The target is a bacterial transcriptional regulator of the MerR family.

Target sequence: MESHLSIDEASRRTGLTAYTLRYYERIGLLAPVGRAAGGQRRYAASDMAWIEFLLRLRTTRMPIGKMQAFARLRSAGDATVPERRQMLEEHLSDVLAEIEAMRQSAAALQDKIAYYRAFAQSPAAA

Starting nanobody sequence: QVQLQESGGGLVQAGGSLRLSCAASGSISDVDFVGWYRQAPGKQREFVAISVVSYTLYAGSVKGRFTISRDNAKNTVYLQMNSLEPEDTAVYYCNVRIDGKQYWGQGTQVTVSA

In silico complex, binder last:
């Protein structure tokens, strides 16, 4: 039997506040999650896997409106797989370009640090 | 139920332009998804341009040349097609999604001659 999680447990596992989890449901990033007989939210393993994917989109700085569009396409089922794939390909291309730019900036910092180390080790600097 | 009717197709020379229209029988202001798809002979139907929530997506082969838009007051979706190529030859279909259900038009033929 698969365990379902309470909103508090989902919050702890995802690092999202309970407020944010409810907000994601309200704005359509999450489909309405199942409810226990008492009305409290119950998160299935599939809900948790989806939330983890959304966090990767957020971490890679996908705009919220684009995330909403992606979620809406997903809720339409397998017919939109080509659309969703292209959205992710375009997003990944942007992410990879940003990583390369960051790598070049890090290299420039390394060069500057090396310069300062050599300067500090110079006998004239002593 | 929503009925969709495409128009504006026809024969055009490569490099030319066409504007497709899709008239809806009901309001489209609250729909989440409007789009254009196309099907060339012997090929599977593929997306061309979609508008979902506030986001617009174009197939890579048409990006920069095609523009989807809509006029909610007229319940109409448009596809402006510029710099047409023979590979754009297909039947073009309008699609609208409401509450998880899809509605399709009957299609309009676009033929681009070399």
């Amino acid at each position: 039997m698969e365990s379902h999680l309470s909103i508090d447990e989902a919050s702890r596992r995802t690092g999202l506040t309970a407020y944010t989890l409810r907000y994601y449901e309200r704005i359509g990033l999450l489909a309405p999650v199942g409810r226990a007989a008492g009305g409290q939210r119950r998160y299935a393993a599939s809900d948790m896997a989806w939330i983890e994917f959304l966090l990767r989109l957020r971490t890679t700085r996908m705009p919220i409106g684009k995330m909403q569009a992606f979620a809406r396409l997903r809720s339409a089922g397998d017919a939109t797989v080509p659309e969703r794939r292209q959205m992710l390909e375009e997003h990944l291309s942007d992410v990879l370009a940003e990583i390369e730019a960051m790598r070049q900036s890090a290299a420039a910092l390394q060069d500057k640090i090396a310069y300062y180390r050599a300067f500090a080790q110079s006998p004239a600097a002593a | 139920q929503v009925q969709l009717q495409e128009s504006g197709g026809g024969l055009v020379q490569a490099g030319g332009s066409l504007r497709l229209s899709c008239a809806a029988s009901g309001s489209i202001s609250d729909v989440d998804f409007v789009g254009w798809y196309r099907q060339a002979p012997g090929k599977q139907r593929e997306f061309v341009a979609i508008s979902v929530v506030s986001y617009t997506l174009y197939a890579g082969s048409v990006k920069g040349r095609f523009t989807i838009s809509r006029d909610n007051a007229k319940n109409t979706v448009y596809l402006q097609m510029n710099s047409l190529e023979p590979e754009d030859t297909a039947v073009y279909y309008c699609n609208v999604r409401i509450d998880g259900k899809q509605y399709w038009g009957q299609g309009t033929q676009v033929t681009v001659s070399a």

The site comprises two helical stretches of the target, G65 to A76 and P82 to E90, and the connecting loop bearing A79 and T80. Numbering is sequential along each chain, not by an antibody scheme, and all substitutions are in the binder. The structures and outcomes below are computed predictions, plausible but untested by experiment. Each variant is made from and compared with the baseline, the best design so far.

## Variant 1

S29A+V34M+Y55F changes two CDR1 residues without steady target contact, along with Y55 in CDR2, which rests against target K66, A69 and M87. Following these substitutions, the complex is predicted to be less stable. No reliable pose emerges, so any role for the lost hydroxyl remains conjecture.

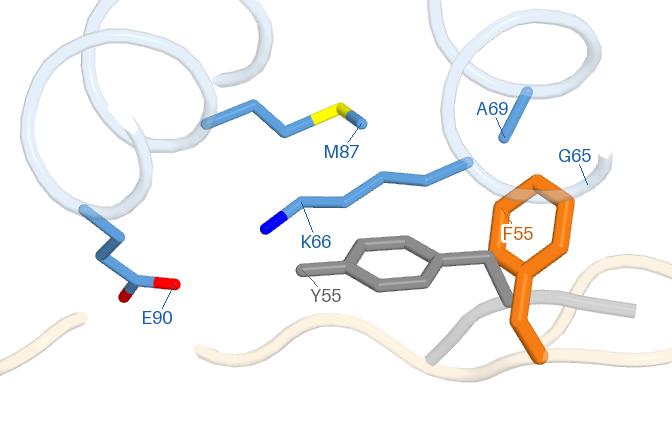
Y55F overlaid on the baseline pose, with the old side chain gray, the new one orange, and target residues including K66, A69 and M87 blue. Only one of the repeated predictions is pictured each time, with dashes for its possible hydrogen bonds; the description keeps to bonds found in a majority of the models.

## Variant 2

V52R+Y55F removes the same hydroxyl and replaces CDR2 residue V52, which contacts target A69, R72 and L73. This binder is expected to underperform the baseline. Its placement is uncertain, but a long cationic side chain may fit poorly beside target R72.

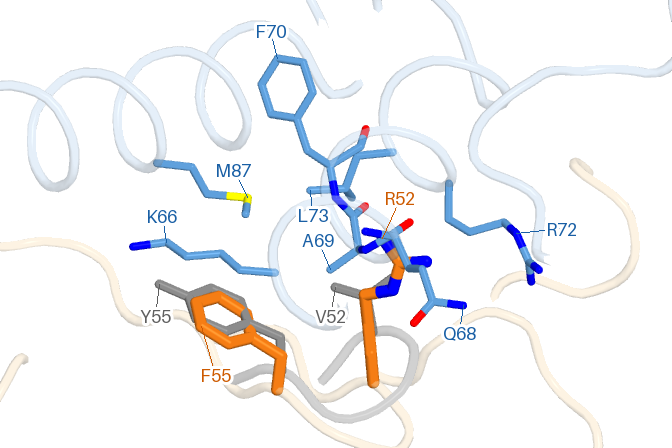
V52R+Y55F overlaid on the baseline pose, near target A69, R72, L73 and M87.

## Variant 3

S54Q+Y55I+R97T alters Y55, its neighbor S54, which grazes target G65, and CDR3 residue R97, which lies against target A76. The model suggests that affinity is lower than before. The new contacts are unresolved, although isoleucine may cover less of the two helices than tyrosine does.

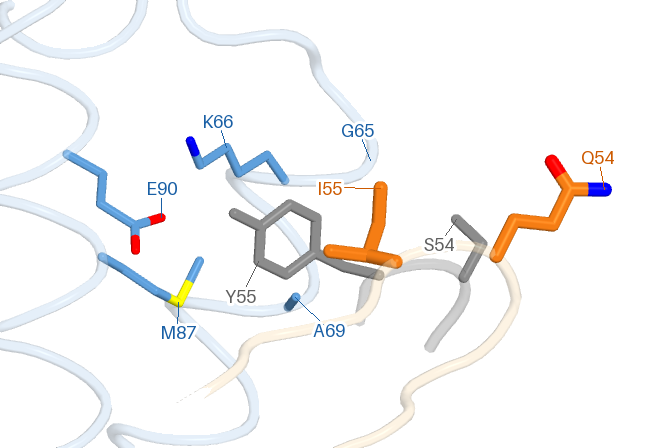
S54Q+Y55I overlaid on the baseline pose, near target G65, K66, A69 and M87.

## Variant 4

F33G+Y55W removes the CDR1 ring that meets target L73 and enlarges the ring beside target K66, A69 and M87. The modelled complex is less stable, and its geometry is doubtful. Lost hydrophobic contact at 33 or crowding at 55 could be responsible.

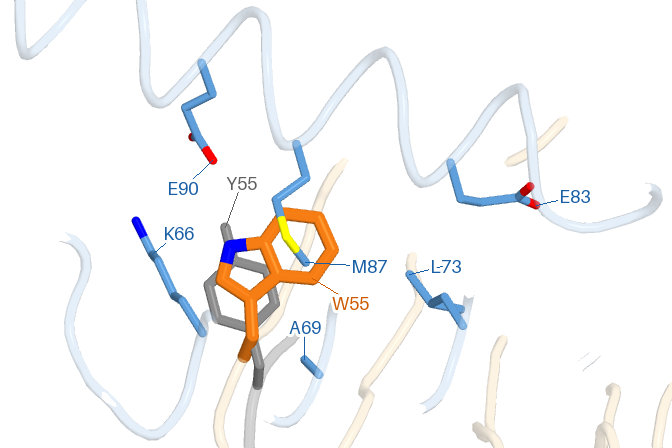
Y55W near target K66, A69, L73 and M87.

## Variant 5

D32Y+A59T replaces the CDR1 aspartate that forms a salt bridge with target R72 and a CDR2 alanine that brushes target Q86. The binder is predicted to fall short of the baseline. No dependable pose is found, but loss of the charge pair is a plausible cause.

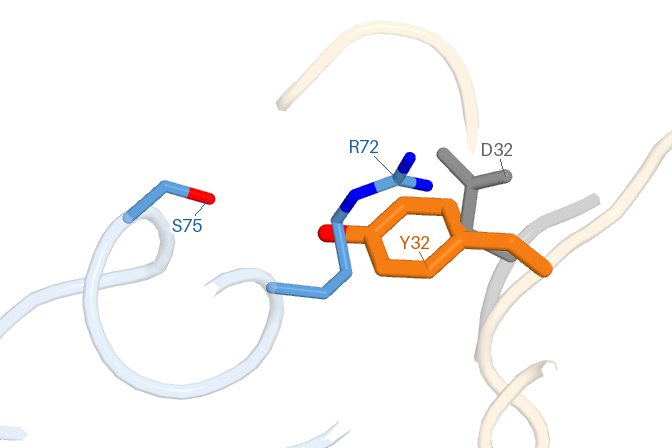
D32Y overlaid on the baseline pose, near target R72 and S75.

## Variant 6

V53T+R97M changes CDR2 residue V53, seated against target Q68, A69 and R72, and the arginine touching target A76. Computed affinity is lower than before. The binding mode is unclear; threonine may introduce a hydroxyl where a methyl group packs better.

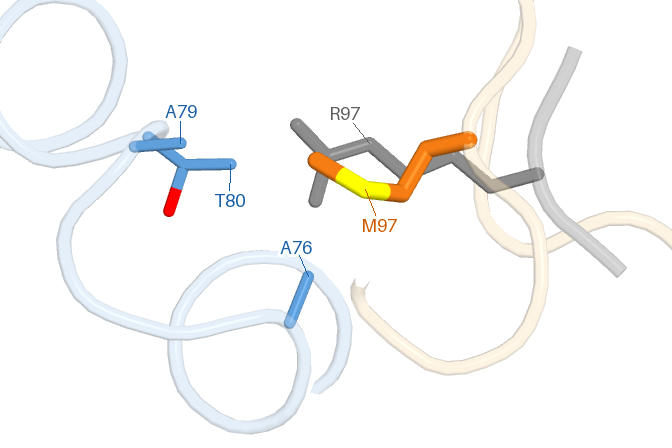
R97M near target A76, A79 and T80.

## Variant 7

D32S+S54H replaces the acidic partner of target R72 and enlarges the residue near target G65. The resulting complex is expected to be less stable, so the starting design remains the baseline. Although the variant cannot be placed reliably, the missing negative charge may again matter.

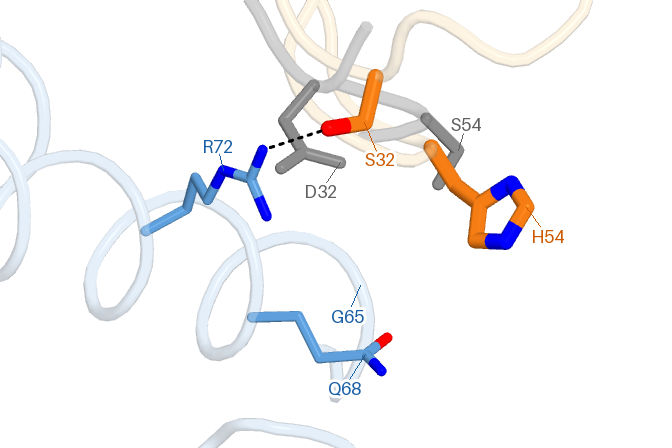
D32S+S54H near target G65, Q68 and R72.

## Variant 8

R97W+Q102W puts two tryptophans in CDR3, where R97 contacts target A76 and Q102 scarcely reaches target A79. This binder is predicted to outbind the baseline by a wide margin, and both substitutions are carried forward.

W97 lies against target R72, S75 and A76, while W102 covers target A76 and T80. Binder F33 also gains contact with T80. Broad rings probably suit this patch because its small side chains allow close approach, though neither tryptophan can be credited alone.

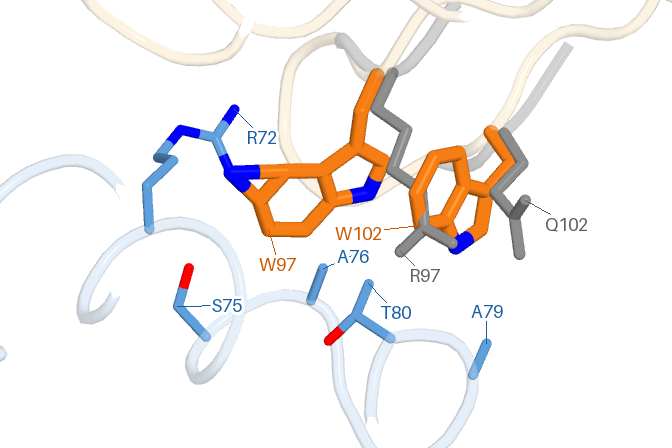
R97W+Q102W near target R72, S75, A76, A79 and T80.

## Variant 9

D32G+S54D+L57M changes the aspartate paired with target R72, the peripheral S54, and CDR2 residue L57, which sits against target E83 and M87. The model suggests that affinity is far lower than before. No clear pose results, and an acid at 54 apparently cannot offset the changes at 32 and 57.

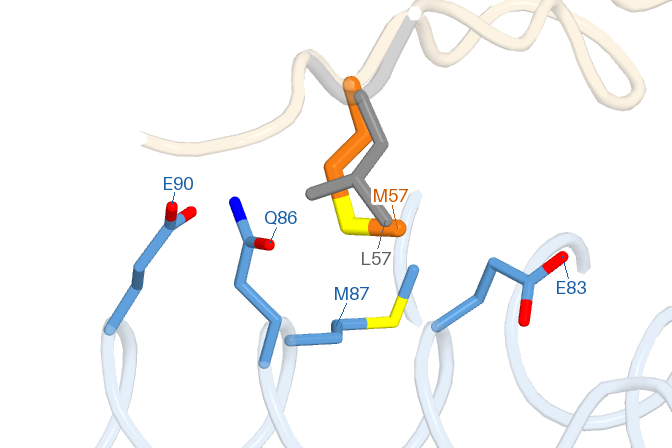
L57M near target E83, Q86, M87 and E90.

## Variant 10

T56L+I98L changes one residue each in CDR2 and CDR3, neither in steady contact with the target. Following these substitutions, the predicted complex is more stable, and the variant becomes the baseline. Neither leucine engages the target consistently, and binder V53 loses contact with target Q68, so the contacts do not explain the gain.

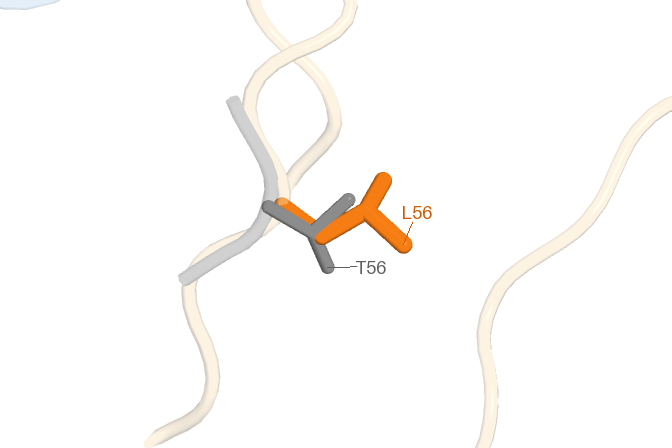
T56L, with no target residue close enough to be drawn.

## Variant 11

S29A+S54G+W97H replaces two serines that make no lasting target contact and W97, which now rests on target R72 and A76. The binder is expected to outbind the baseline, and all three substitutions are kept.

H97 retains the contact with A76 and hydrogen-bonds to R72, including through backbone. Binder D32 and F33 gain packing against R72, and V53 regains target Q68. Binder I50 loses its contacts with target L73 and E83, and Y55 loses a hydrogen bond to target K66. A polar ring plausibly suits R72, but A29 and G54, still without steady contacts, may contribute through loop shape.

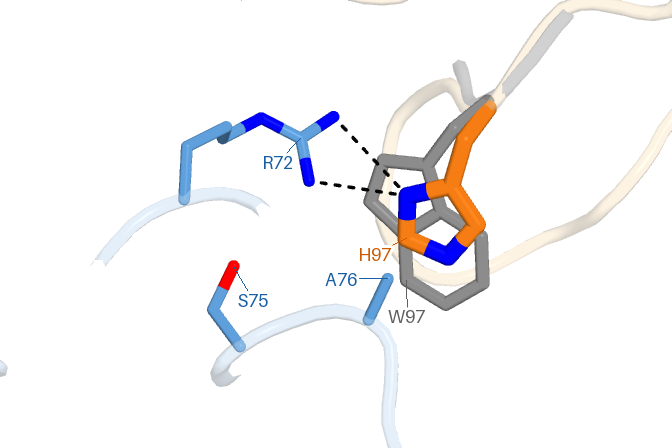
W97H near target R72, S75 and A76.

## Variant 12

F33I+L57Y replaces the ring now spanning target R72, L73, A76 and T80, and the leucine against target E83 and M87. Modelled affinity is far lower than before.

I33 touches only R72. Y57 packs against and hydrogen-bonds to target Q86, M87 and E90, and binder I50 recovers its contacts. However, binder F47 loses target P82, Y55 loses M87, and K63 loses its salt bridge to E90. The new hydrogen bonds apparently do not repay the lost packing and charge pairing.

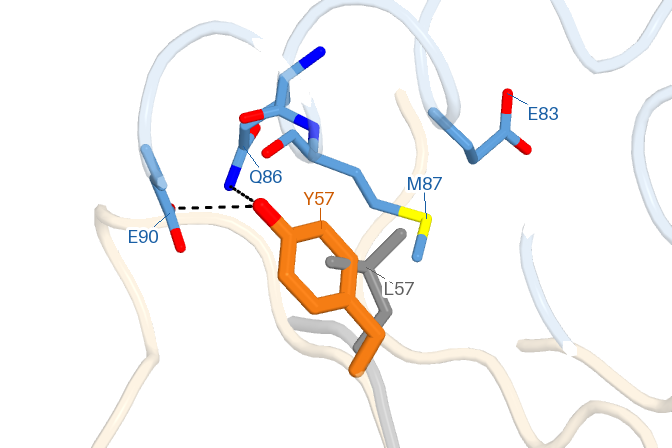
L57Y near target E83, Q86, M87 and E90.

## Variant 13

H97W+W102E replaces the histidine hydrogen-bonded to target R72 and the tryptophan covering target A76, A79 and T80. The computed complex is far less stable and has no well-defined pose. Since W97 is accommodated in earlier baselines, the likelier cause is the exchange of a broad ring for a charge at 102.

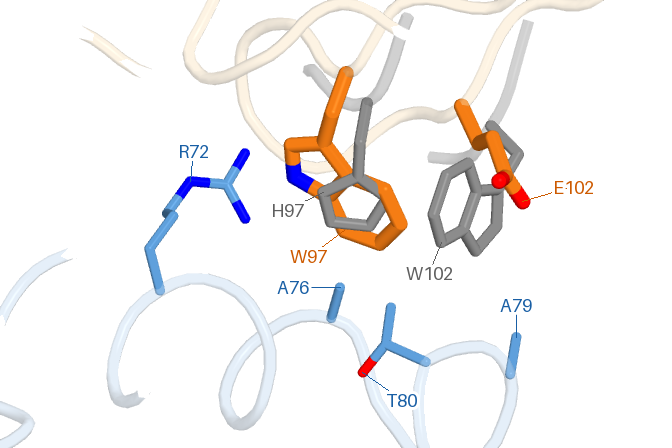
H97W+W102E overlaid on the baseline pose, near target R72, A76, A79 and T80.

## Variant 14

D32N+Y55A neutralizes the partner of target R72 and removes the ring against target K66, A69 and M87. The binder is predicted to fall far below the baseline. Its contacts are uncertain, but asparagine cannot form a salt bridge, and alanine is probably too short to span the helices.

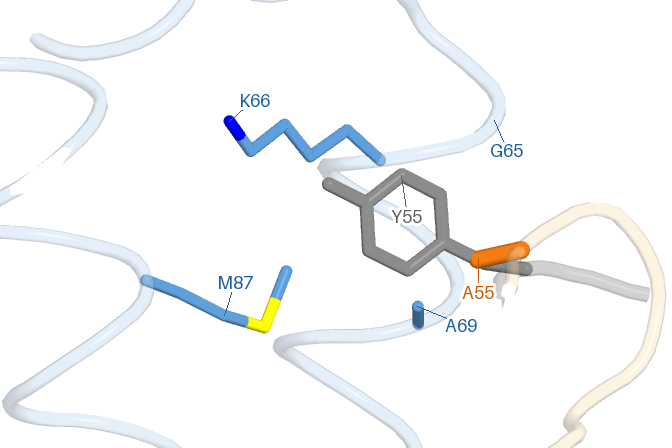
Y55A overlaid on the baseline pose, near target G65, K66, A69 and M87.

## Variant 15

F33K+V53Y alters the ring contacting target R72, L73, A76 and T80, and the valine beside target Q68, A69 and R72. The model suggests much lower affinity and offers no trustworthy pose. Lysine may be repelled by R72, and tyrosine may crowd the helix.

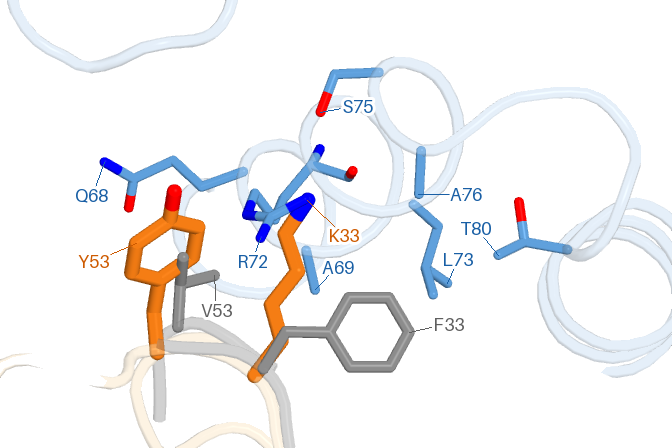
F33K+V53Y overlaid on the baseline pose, near target Q68, A69, R72, L73, A76 and T80.

## Variant 16

D32T+V52I+L57F replaces the acid paired with target R72, the valine against target A69, R72 and L73, and the leucine against target E83 and M87. The complex is expected to be far less stable, and the baseline stands. With the geometry unresolved, the lost charge and the added bulk are both possible causes.

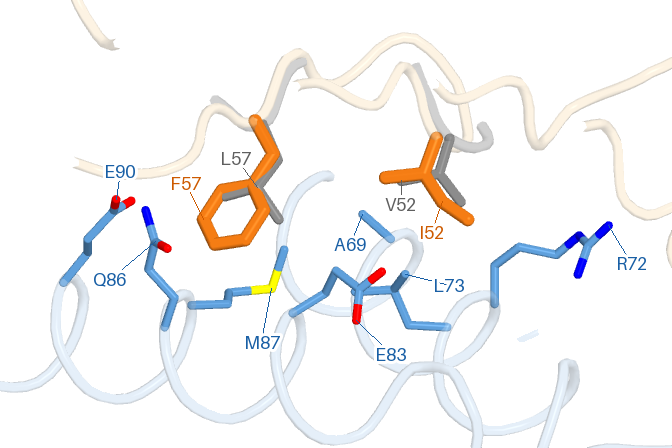
V52I+L57F near target A69, R72, L73, E83 and M87.

## Final design and preferences of the site

The best design is variant 11, which carries S29A+S54G+T56L+R97H+I98L+Q102W relative to the starting nanobody. It is predicted to bind far better, with a confidently modelled interface.

Final sequence: QVQLQESGGGLVQAGGSLRLSCAASGSIADVDFVGWYRQAPGKQREFVAISVVGYLLYAGSVKGRFTISRDNAKNTVYLQMNSLEPEDTAVYYCNVHLDGKWYWGQGTQVTVSA

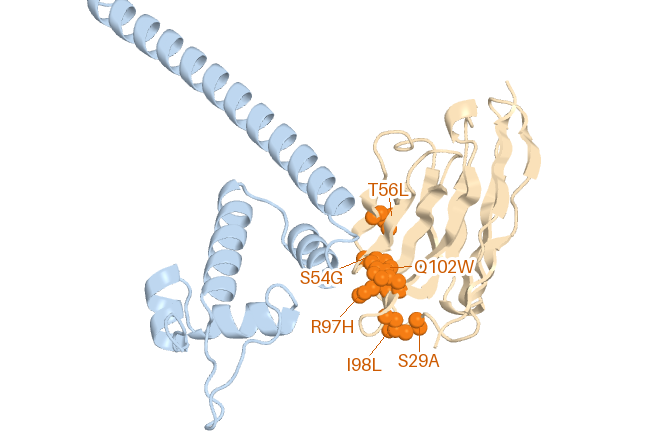
The final complex, with the target pale blue, the binder pale orange, and side chains that differ from the start as orange spheres.

The predictions favor a binder that surrounds target R72 with an acid at 32, an aromatic ring at 33 and a hydrogen-bonding ring at 97, where tryptophan also serves. They favor a broad aromatic at 102 over target A76, A79 and T80. Along the helices, they favor compact hydrophobic residues at 52 and 53, tyrosine at 55 and leucine at 57. Binder framework residues complete the interface: Y37 hydrogen-bonds to target E83, F47 lies against P82, E83 and Q86, and K63 pairs with E90. In CDR2, Y58 adds a backbone hydrogen bond with target Q86.

The predictions disfavor designs that remove the charge at 32, drop the rings at 33 or 102, replace Y55, enlarge 52, 53 or 57, or add positive charge beside target R72. Because every variant combines substitutions, these preferences at single positions remain inferences.